Biochemist: What surface does this minibinder cover? Its target is the 32 kDa beta-galactoside-binding lectin-like isoform X1 from Dendropsophus ebraccatus.

Target sequence: MMAVVLLCALESMDLEFSRVSSMWKVFHEFAHLCEEEAKSIYIPNMPYRAVFKANFGKDETLTLMGNVPSGASEFTVNCINNKTKYIHLHVKPCFHIGKVIRNYKTEDWAPYHDDNTPKFVFESGKAFTMEIKNEGDAYGVYCSGEKLFSFKQHLPFNQIDVIEVSGDVTLTMIKF

Starting binder sequence: QDEVTVEKSEDEDPEHGPRKRVRLTYRAPDVNVDLNYDSITDTVTLTLTKVDTGETVTLTMPLEVFRAQLRQ

Co-folded model of the target and the binder:
């Protein structure tokens, strides 16, 4: 967008090349520090609620890492617009039936949802990594590298601003 | 001699949840730099100040835009 704004600002200060070079190195260090901080939020308490950074755009990925307790029944990941309370994506692994329920909710749940789960990779008592990727017209949902399903986007992805996680799960990391 | 400091903090925004901030300051005989990151807005604010004149330039941009400019 503003392709050369940093360079223009530096040039406006009328500084020696060695100073500009040092400042450029500092900018790189800062960017690295920001990436490390932005990549991980560790929240152990449930139910967990996190503000999703703006613009869950195409090819962006939400990553959750956590543990499923022994004897787990189910847990839920909801991608929500906090103003409308609409659930744009509902993902619920159900251990008792080996299926991952998915749907969306406006005033009511959509009346049909596909729950086909050829490979239910979640295991009671084990750690997992879940990824939700905006793949354009759908969300791709993955667990430990295995694609679980694609879920067509019925509500605007740019209105998702909250992630809620609840049920039989302990989170160790969430990254946006 | 140049001096760099880094401060990190975390708090809770009532509306938006966990917030992480990163601040880096760079002090040199001729210029001061103040860089701030806010995880909720995902933005970087850069302030450049000439020590001798007090002249100041302030820029705010998304972290992704900041990073993209460094690759040029």

Structural biologist: A largely hydrophobic surface on the target's N-terminal helices. The binder's sheet and helix lie against target Leu6, Met13, Met23, Phe27 and Phe30, with salt bridges to target Arg19, Glu35 and Glu37. All the structures and effects we discuss come from computer models, not experiments. Each design is compared with the best so far, the reference.

Biochemist: Take the swap of binder Asp2 to Glu. What does it do?

Structural biologist: Asp2, in a loop, forms a salt bridge with target Arg19. Computed binding stays about the same. Glutamate keeps the bridge, so either length of acidic side chain seems to serve. The starting design remains the reference.

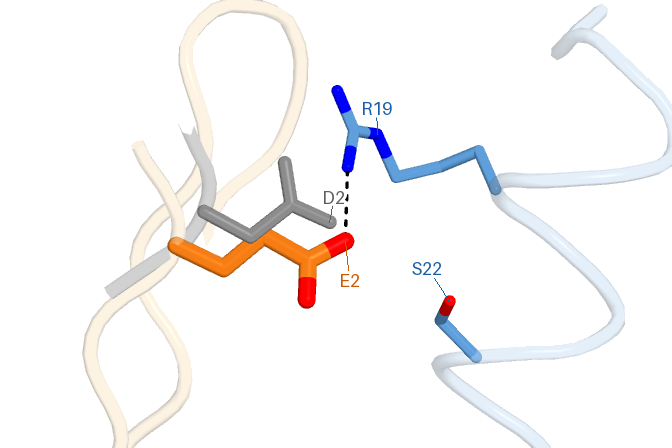
Binder Asp2 to Glu near target Arg19 and Ser22, with the old side chain gray, the new one orange and target residues blue. Throughout, dashed lines are the polar contacts of just the one model drawn; a bond that most other predictions lack is treated as absent in the text.

Biochemist: What about reversing a charge, with binder Glu15 to Arg?

Structural biologist: This loop residue has no stable contact with the target, and the swap leaves predicted binding essentially unchanged. Arginine finds no lasting partner either, which probably explains why the charge matters so little. Glu15 stays.

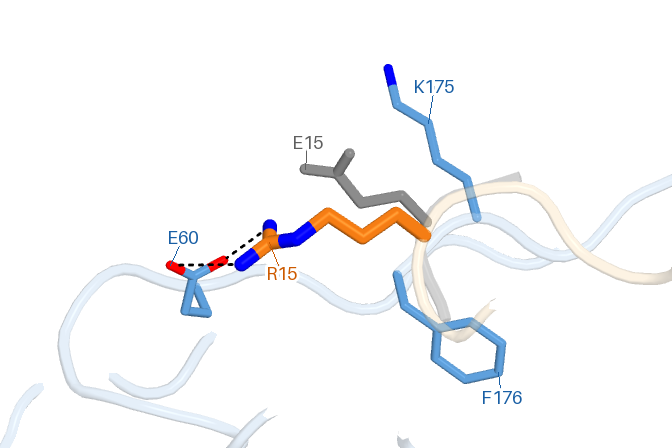
Binder Glu15 to Arg, with the old binder overlaid on the new pose, near target Glu60, Lys175 and Phe176.

Biochemist: And its neighbour, His16 to Tyr?

Structural biologist: His16, on the binder's second strand, also lacks a steady contact. The swap is predicted to improve binding. Tyrosine packs against Met46 in a target loop, and its larger ring plausibly makes a good partner for that flexible, nonpolar side chain. Elsewhere, binder Lys8 gains a salt bridge to target Glu36, while binder Lys20 loses a hydrogen bond to the backbone of target Ser40. This design becomes the reference.

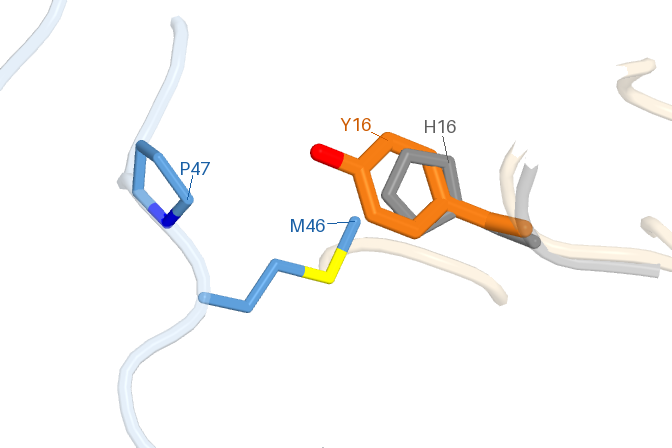
Binder His16 to Tyr, with the old binder overlaid on the new pose, beside target Met46 and Pro47.

Biochemist: With Tyr16 in place, how does binder Thr60 to Leu fare?

Structural biologist: In this reference, Thr60 on the fifth strand touches target Ala50 and makes a backbone-to-backbone hydrogen bond with target Ile174. Computed binding goes up. Leucine preserves both interactions and also packs against Ile174. A larger, fully nonpolar side chain likely suits these hydrophobic residues on the target's strands. The reference now carries Tyr16 and Leu60.

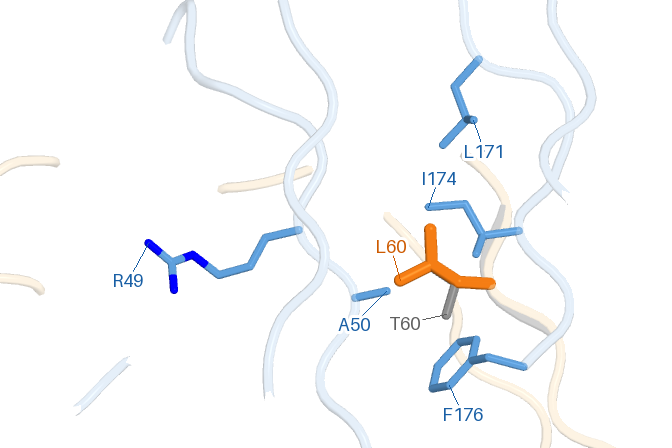
Binder Thr60 to Leu among target Arg49, Ala50, Leu171, Ile174 and Phe176.

Biochemist: Does binder Arg23 to Gln make a difference?

Structural biologist: Arg23, on the second strand, only grazes target Phe30. Predicted binding hardly moves. Glutamine is just as peripheral, suggesting that the positive charge contributes little here, and the swap is not kept.

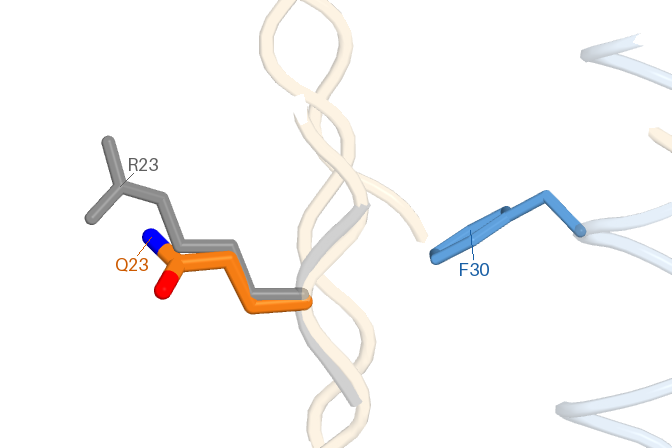
Binder Arg23 to Gln near target Phe30.

Biochemist: What happens with binder Pro62 to Met?

Structural biologist: Pro62 ends the fifth strand, just before the binder's helix, and rests against target Leu171. The swap is predicted to impair binding. Methionine packs on target Tyr48 instead, and contacts shift elsewhere. Its new partner apparently fails to make up for losing proline's fit or rigidity, so Pro62 stays.

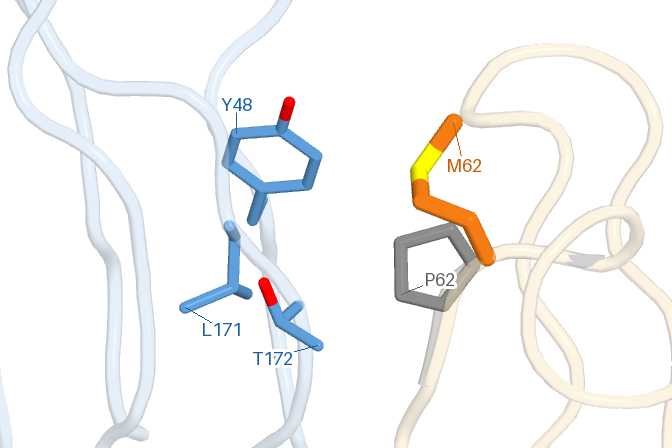
Binder Pro62 to Met beside target Tyr48, Leu171 and Thr172.

Biochemist: And Pro62 to Val, which is closer in size?

Structural biologist: Again the proline on target Leu171 is replaced, and computed binding goes down. Valine only brushes target Leu171 and Thr172, and binder Leu60 stops packing against target Ile174. Similar bulk seems insufficient to hold this strand snugly. The reference stands.

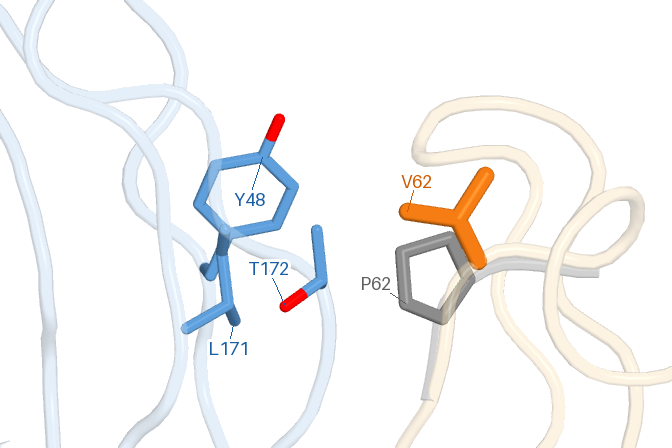
Binder Pro62 to Val beside target Tyr48, Leu171 and Thr172.

Biochemist: What does binder Leu46 to Arg do?

Structural biologist: Leu46, on the fourth strand, lies against target Phe27. There is little change in predicted binding. Arginine retains that contact, packs on target Leu6 and hydrogen-bonds to its backbone. Its hydrocarbon stem may stand in for leucine while its charged tip finds a polar partner. Leu46 is retained.

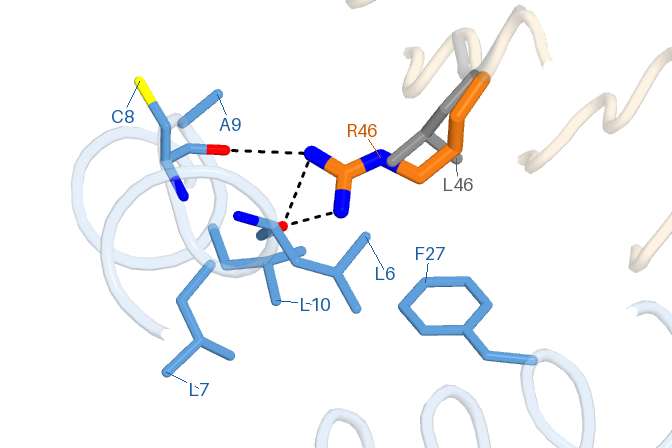
Binder Leu46 to Arg among target Leu6, Ala9, Leu10 and Phe27.

Biochemist: How about binder Leu60 to Lys?

Structural biologist: Leu60 packs on target Ala50 and Ile174, with the backbone hydrogen bond to Ile174. Computed binding goes down sharply. Lysine makes no stable target contact, and binder Tyr16 and Ile40 both lose touch with target Met46. A charge on this hydrophobic patch probably dislodges that side of the interface. Leu60 stays.

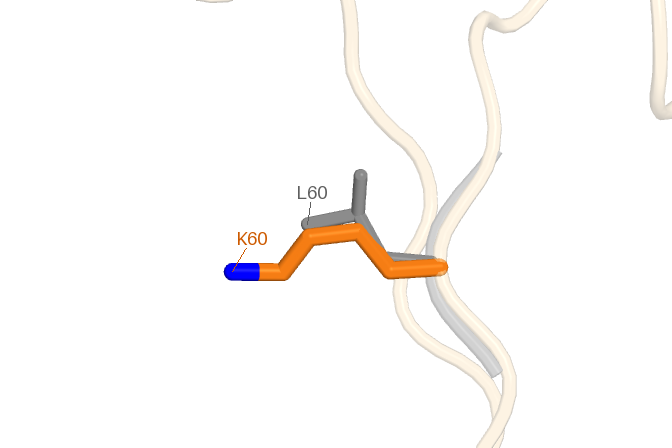
Binder Leu60 to Lys, with the old binder overlaid on the new pose and no target residue close enough to draw.

Biochemist: Back at binder position 46, what about Leu46 to Phe?

Structural biologist: This replaces the leucine touching target Phe27, and predicted binding holds roughly level. The ring reaches both target Phe27 and Leu6, but binder Val33 trades target Met23 for Phe27, and other packing is lost. The site seems to accommodate larger residues without rewarding them, so the reference is unchanged.

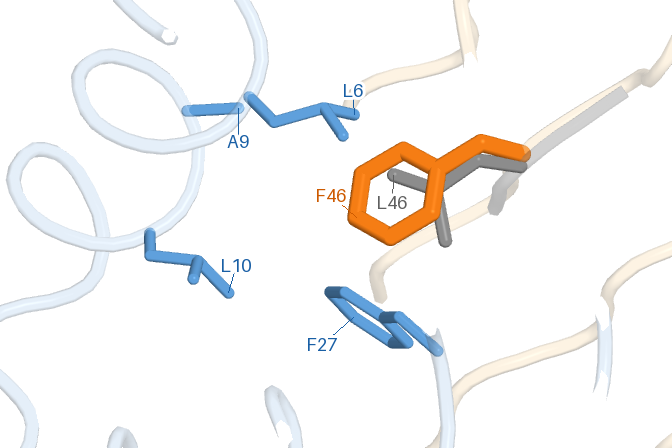
Binder Leu46 to Phe among target Leu6, Ala9, Leu10 and Phe27.

Biochemist: What comes of binder Pro62 to Ala?

Structural biologist: Taking away the ring that sits on target Leu171 is predicted to impair binding. Alanine makes only a glancing contact with target Thr172, and binder Leu60 again loses its packing on target Ile174. With small and long replacements both falling short, size alone is an unlikely explanation. Proline stays.

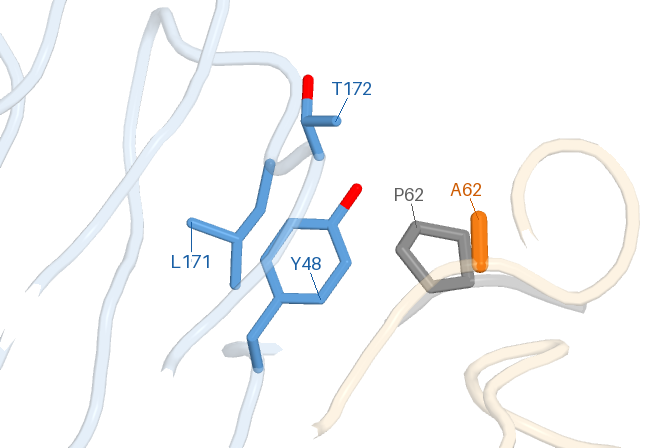
Binder Pro62 to Ala beside target Tyr48, Leu171 and Thr172.

Biochemist: And the charge reversal of binder Lys50 to Glu?

Structural biologist: Lys50, on the fourth strand, lies along target Met13. Computed binding is much as before. Glutamate packs there too, so the contact probably depends on the side chain's hydrocarbon portion more than its charge. The swap is not carried forward.

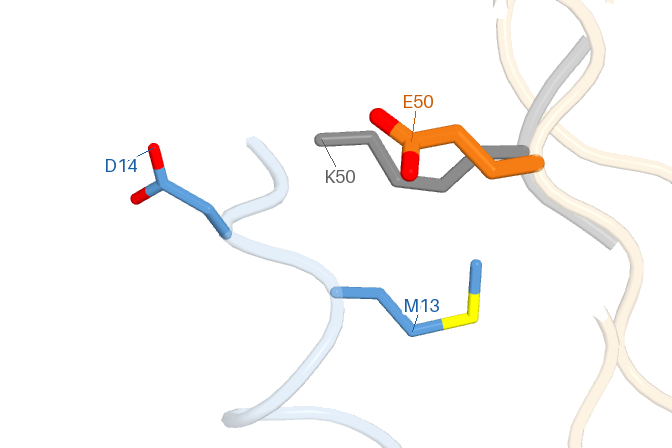
Binder Lys50 to Glu near target Met13 and Asp14.

Biochemist: Where does binder Pro62 to Leu come out?

Structural biologist: With leucine replacing the proline against target Leu171, computed binding goes down. Leucine merely skims target Tyr48, Leu171 and Thr172. Every replacement at this position weakens the Leu171 contact, which suggests that proline's shape, or its restraint on the backbone where strand meets helix, is what matters. The reference keeps it.

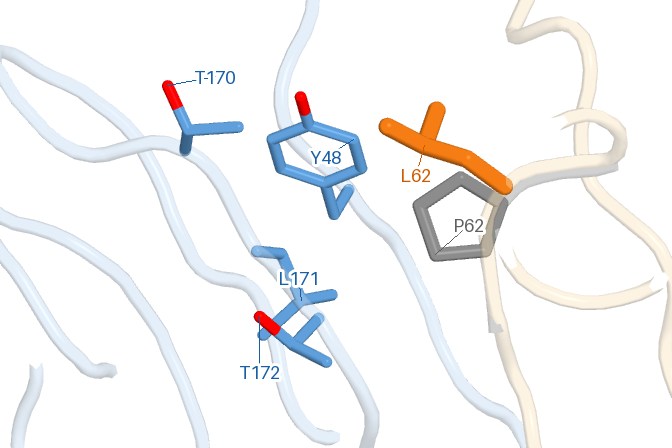
Binder Pro62 to Leu near target Tyr48, Thr170, Leu171 and Thr172.

Biochemist: What about binder Glu55 to Ile?

Structural biologist: Glu55, on the fifth strand, has only a marginal contact with target Met13. The predicted effect on binding is negligible. Isoleucine gets no better purchase, although binder Val57 now packs on that methionine. Position 55 is probably too peripheral for a hydrophobic side chain to help, and Glu55 stays.

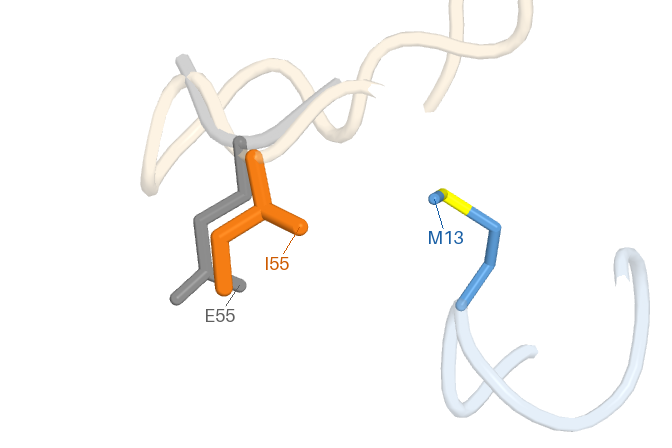
Binder Glu55 to Ile near target Met13.

Biochemist: How does binder Leu60 to Glu behave?

Structural biologist: This replaces the leucine on target Ala50 and Ile174, and it is predicted to impair binding severely. Like lysine, glutamate has no lasting contact, the backbone hydrogen bond disappears, and binder Tyr16 and Ile40 come away from target Met46. Since both signs of charge do this, the likely problem is the cost of burying a charge on a nonpolar surface. Leu60 remains.

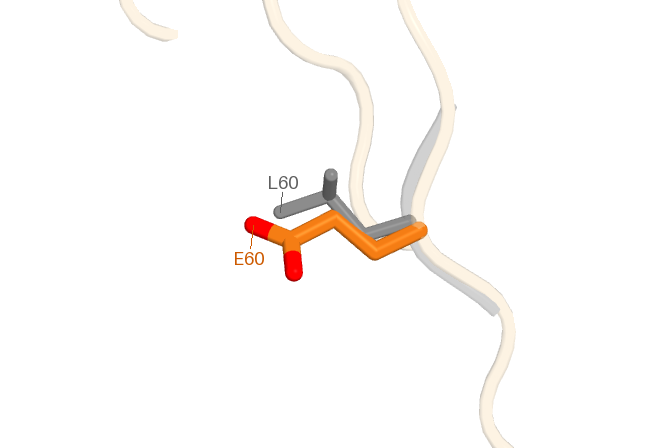
Binder Leu60 to Glu, with the old binder overlaid on the new pose and no target residue close enough to draw.

Biochemist: What if binder Tyr16 goes to Phe?

Structural biologist: Tyr16 packs against target Met46, and removing its hydroxyl leaves computed binding about level. Phenylalanine makes the same contact, so the aromatic ring appears to be the useful part. The reference keeps tyrosine.

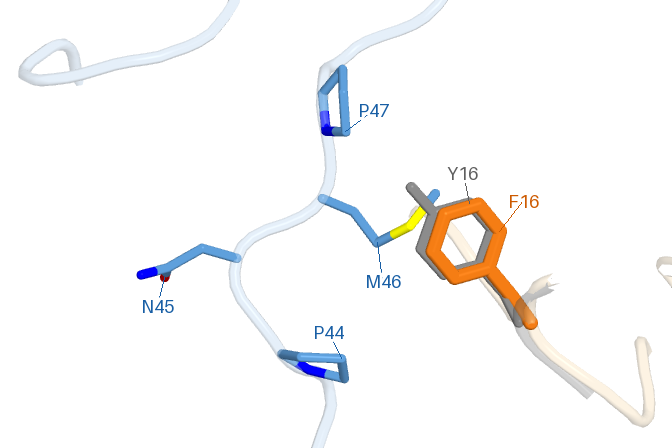
Binder Tyr16 to Phe beside target Pro44, Asn45, Met46 and Pro47.

Biochemist: And binder Leu59 to Phe?

Structural biologist: Leu59, on the fifth strand, touches target Met173 and Lys175 in the reference. Predicted binding shows no real change. Phenylalanine keeps both partners and adds target Val5 and Ala9, while binder Gln69 loses its hydrogen bond to the backbone of target Val5. The gains and the loss may offset each other. Leu59 stays.

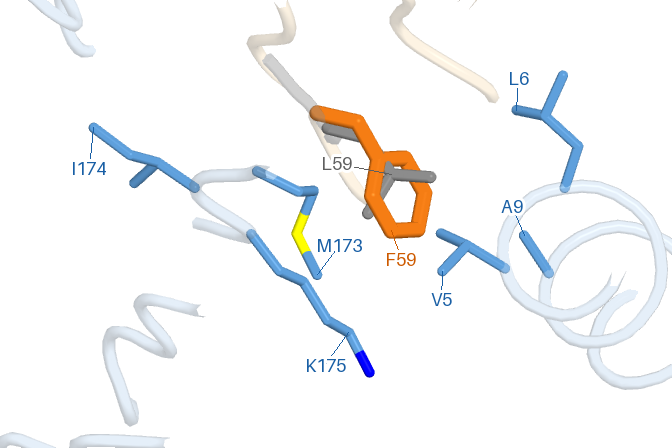
Binder Leu59 to Phe among target Val5, Leu6, Ala9, Met173 and Lys175.

Biochemist: What does binder Ile40 to Met do?

Structural biologist: Ile40 sits in a loop and packs against target Met46. Computed binding goes up substantially. Methionine has the same partner, while binder Met61 takes over from binder Leu59 in contacting target Met173. An unbranched, flexible side chain may settle better against the target's loop, but the contacts do not explain so large a gain. This design becomes the reference.

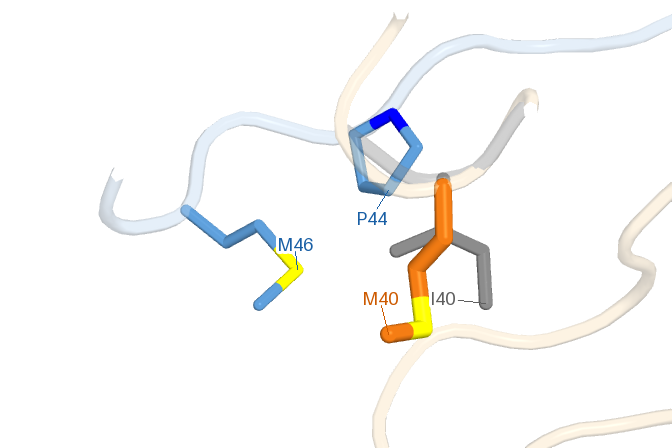
Binder Ile40 to Met beside target Pro44 and Met46.

Biochemist: Which design is best overall?

Structural biologist: The one combining His16 to Tyr, Thr60 to Leu and Ile40 to Met. It is predicted to bind far better than the starting design, and its interface is modelled with confidence.

Final binder sequence: QDEVTVEKSEDEDPEYGPRKRVRLTYRAPDVNVDLNYDSMTDTVTLTLTKVDTGETVTLLMPLEVFRAQLRQ

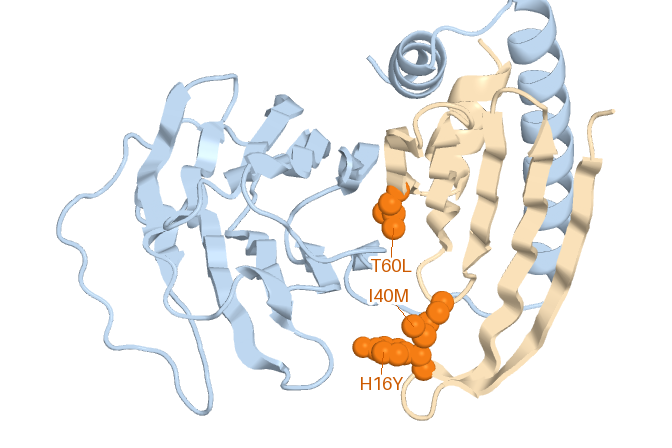
The final complex, with the target pale blue, the binder pale orange and the side chains that differ from the start as orange spheres.

Biochemist: So what does this target want from a binder?

Structural biologist: The predictions favor a hydrophobic face over its helices. Binder Val22, Leu24, Leu35, Tyr37, Val44, Phe66 and Leu70 cover target Phe27 and Phe30 between them. Around that core, binder Asp2 and Asp30 pair with target Arg19, binder Lys8 and Lys20 with target Glu37, and binder Arg67 with target Glu35. Most of these positions go unvaried, so their roles are inferred from the modelled contacts.

The predicted gains come beside that core. Target Met46 favors an aromatic ring at binder position 16 and methionine over isoleucine at 40. The target's strands favor leucine at binder position 60, with its backbone bonded to target Ile174, and proline at 62 against target Leu171. The swaps at binder positions 2, 15, 23, 46, 50, 55 and 59 make little difference, even when they add contacts. Above all, the predictions argue against a charge at binder position 60, and also against replacing Pro62.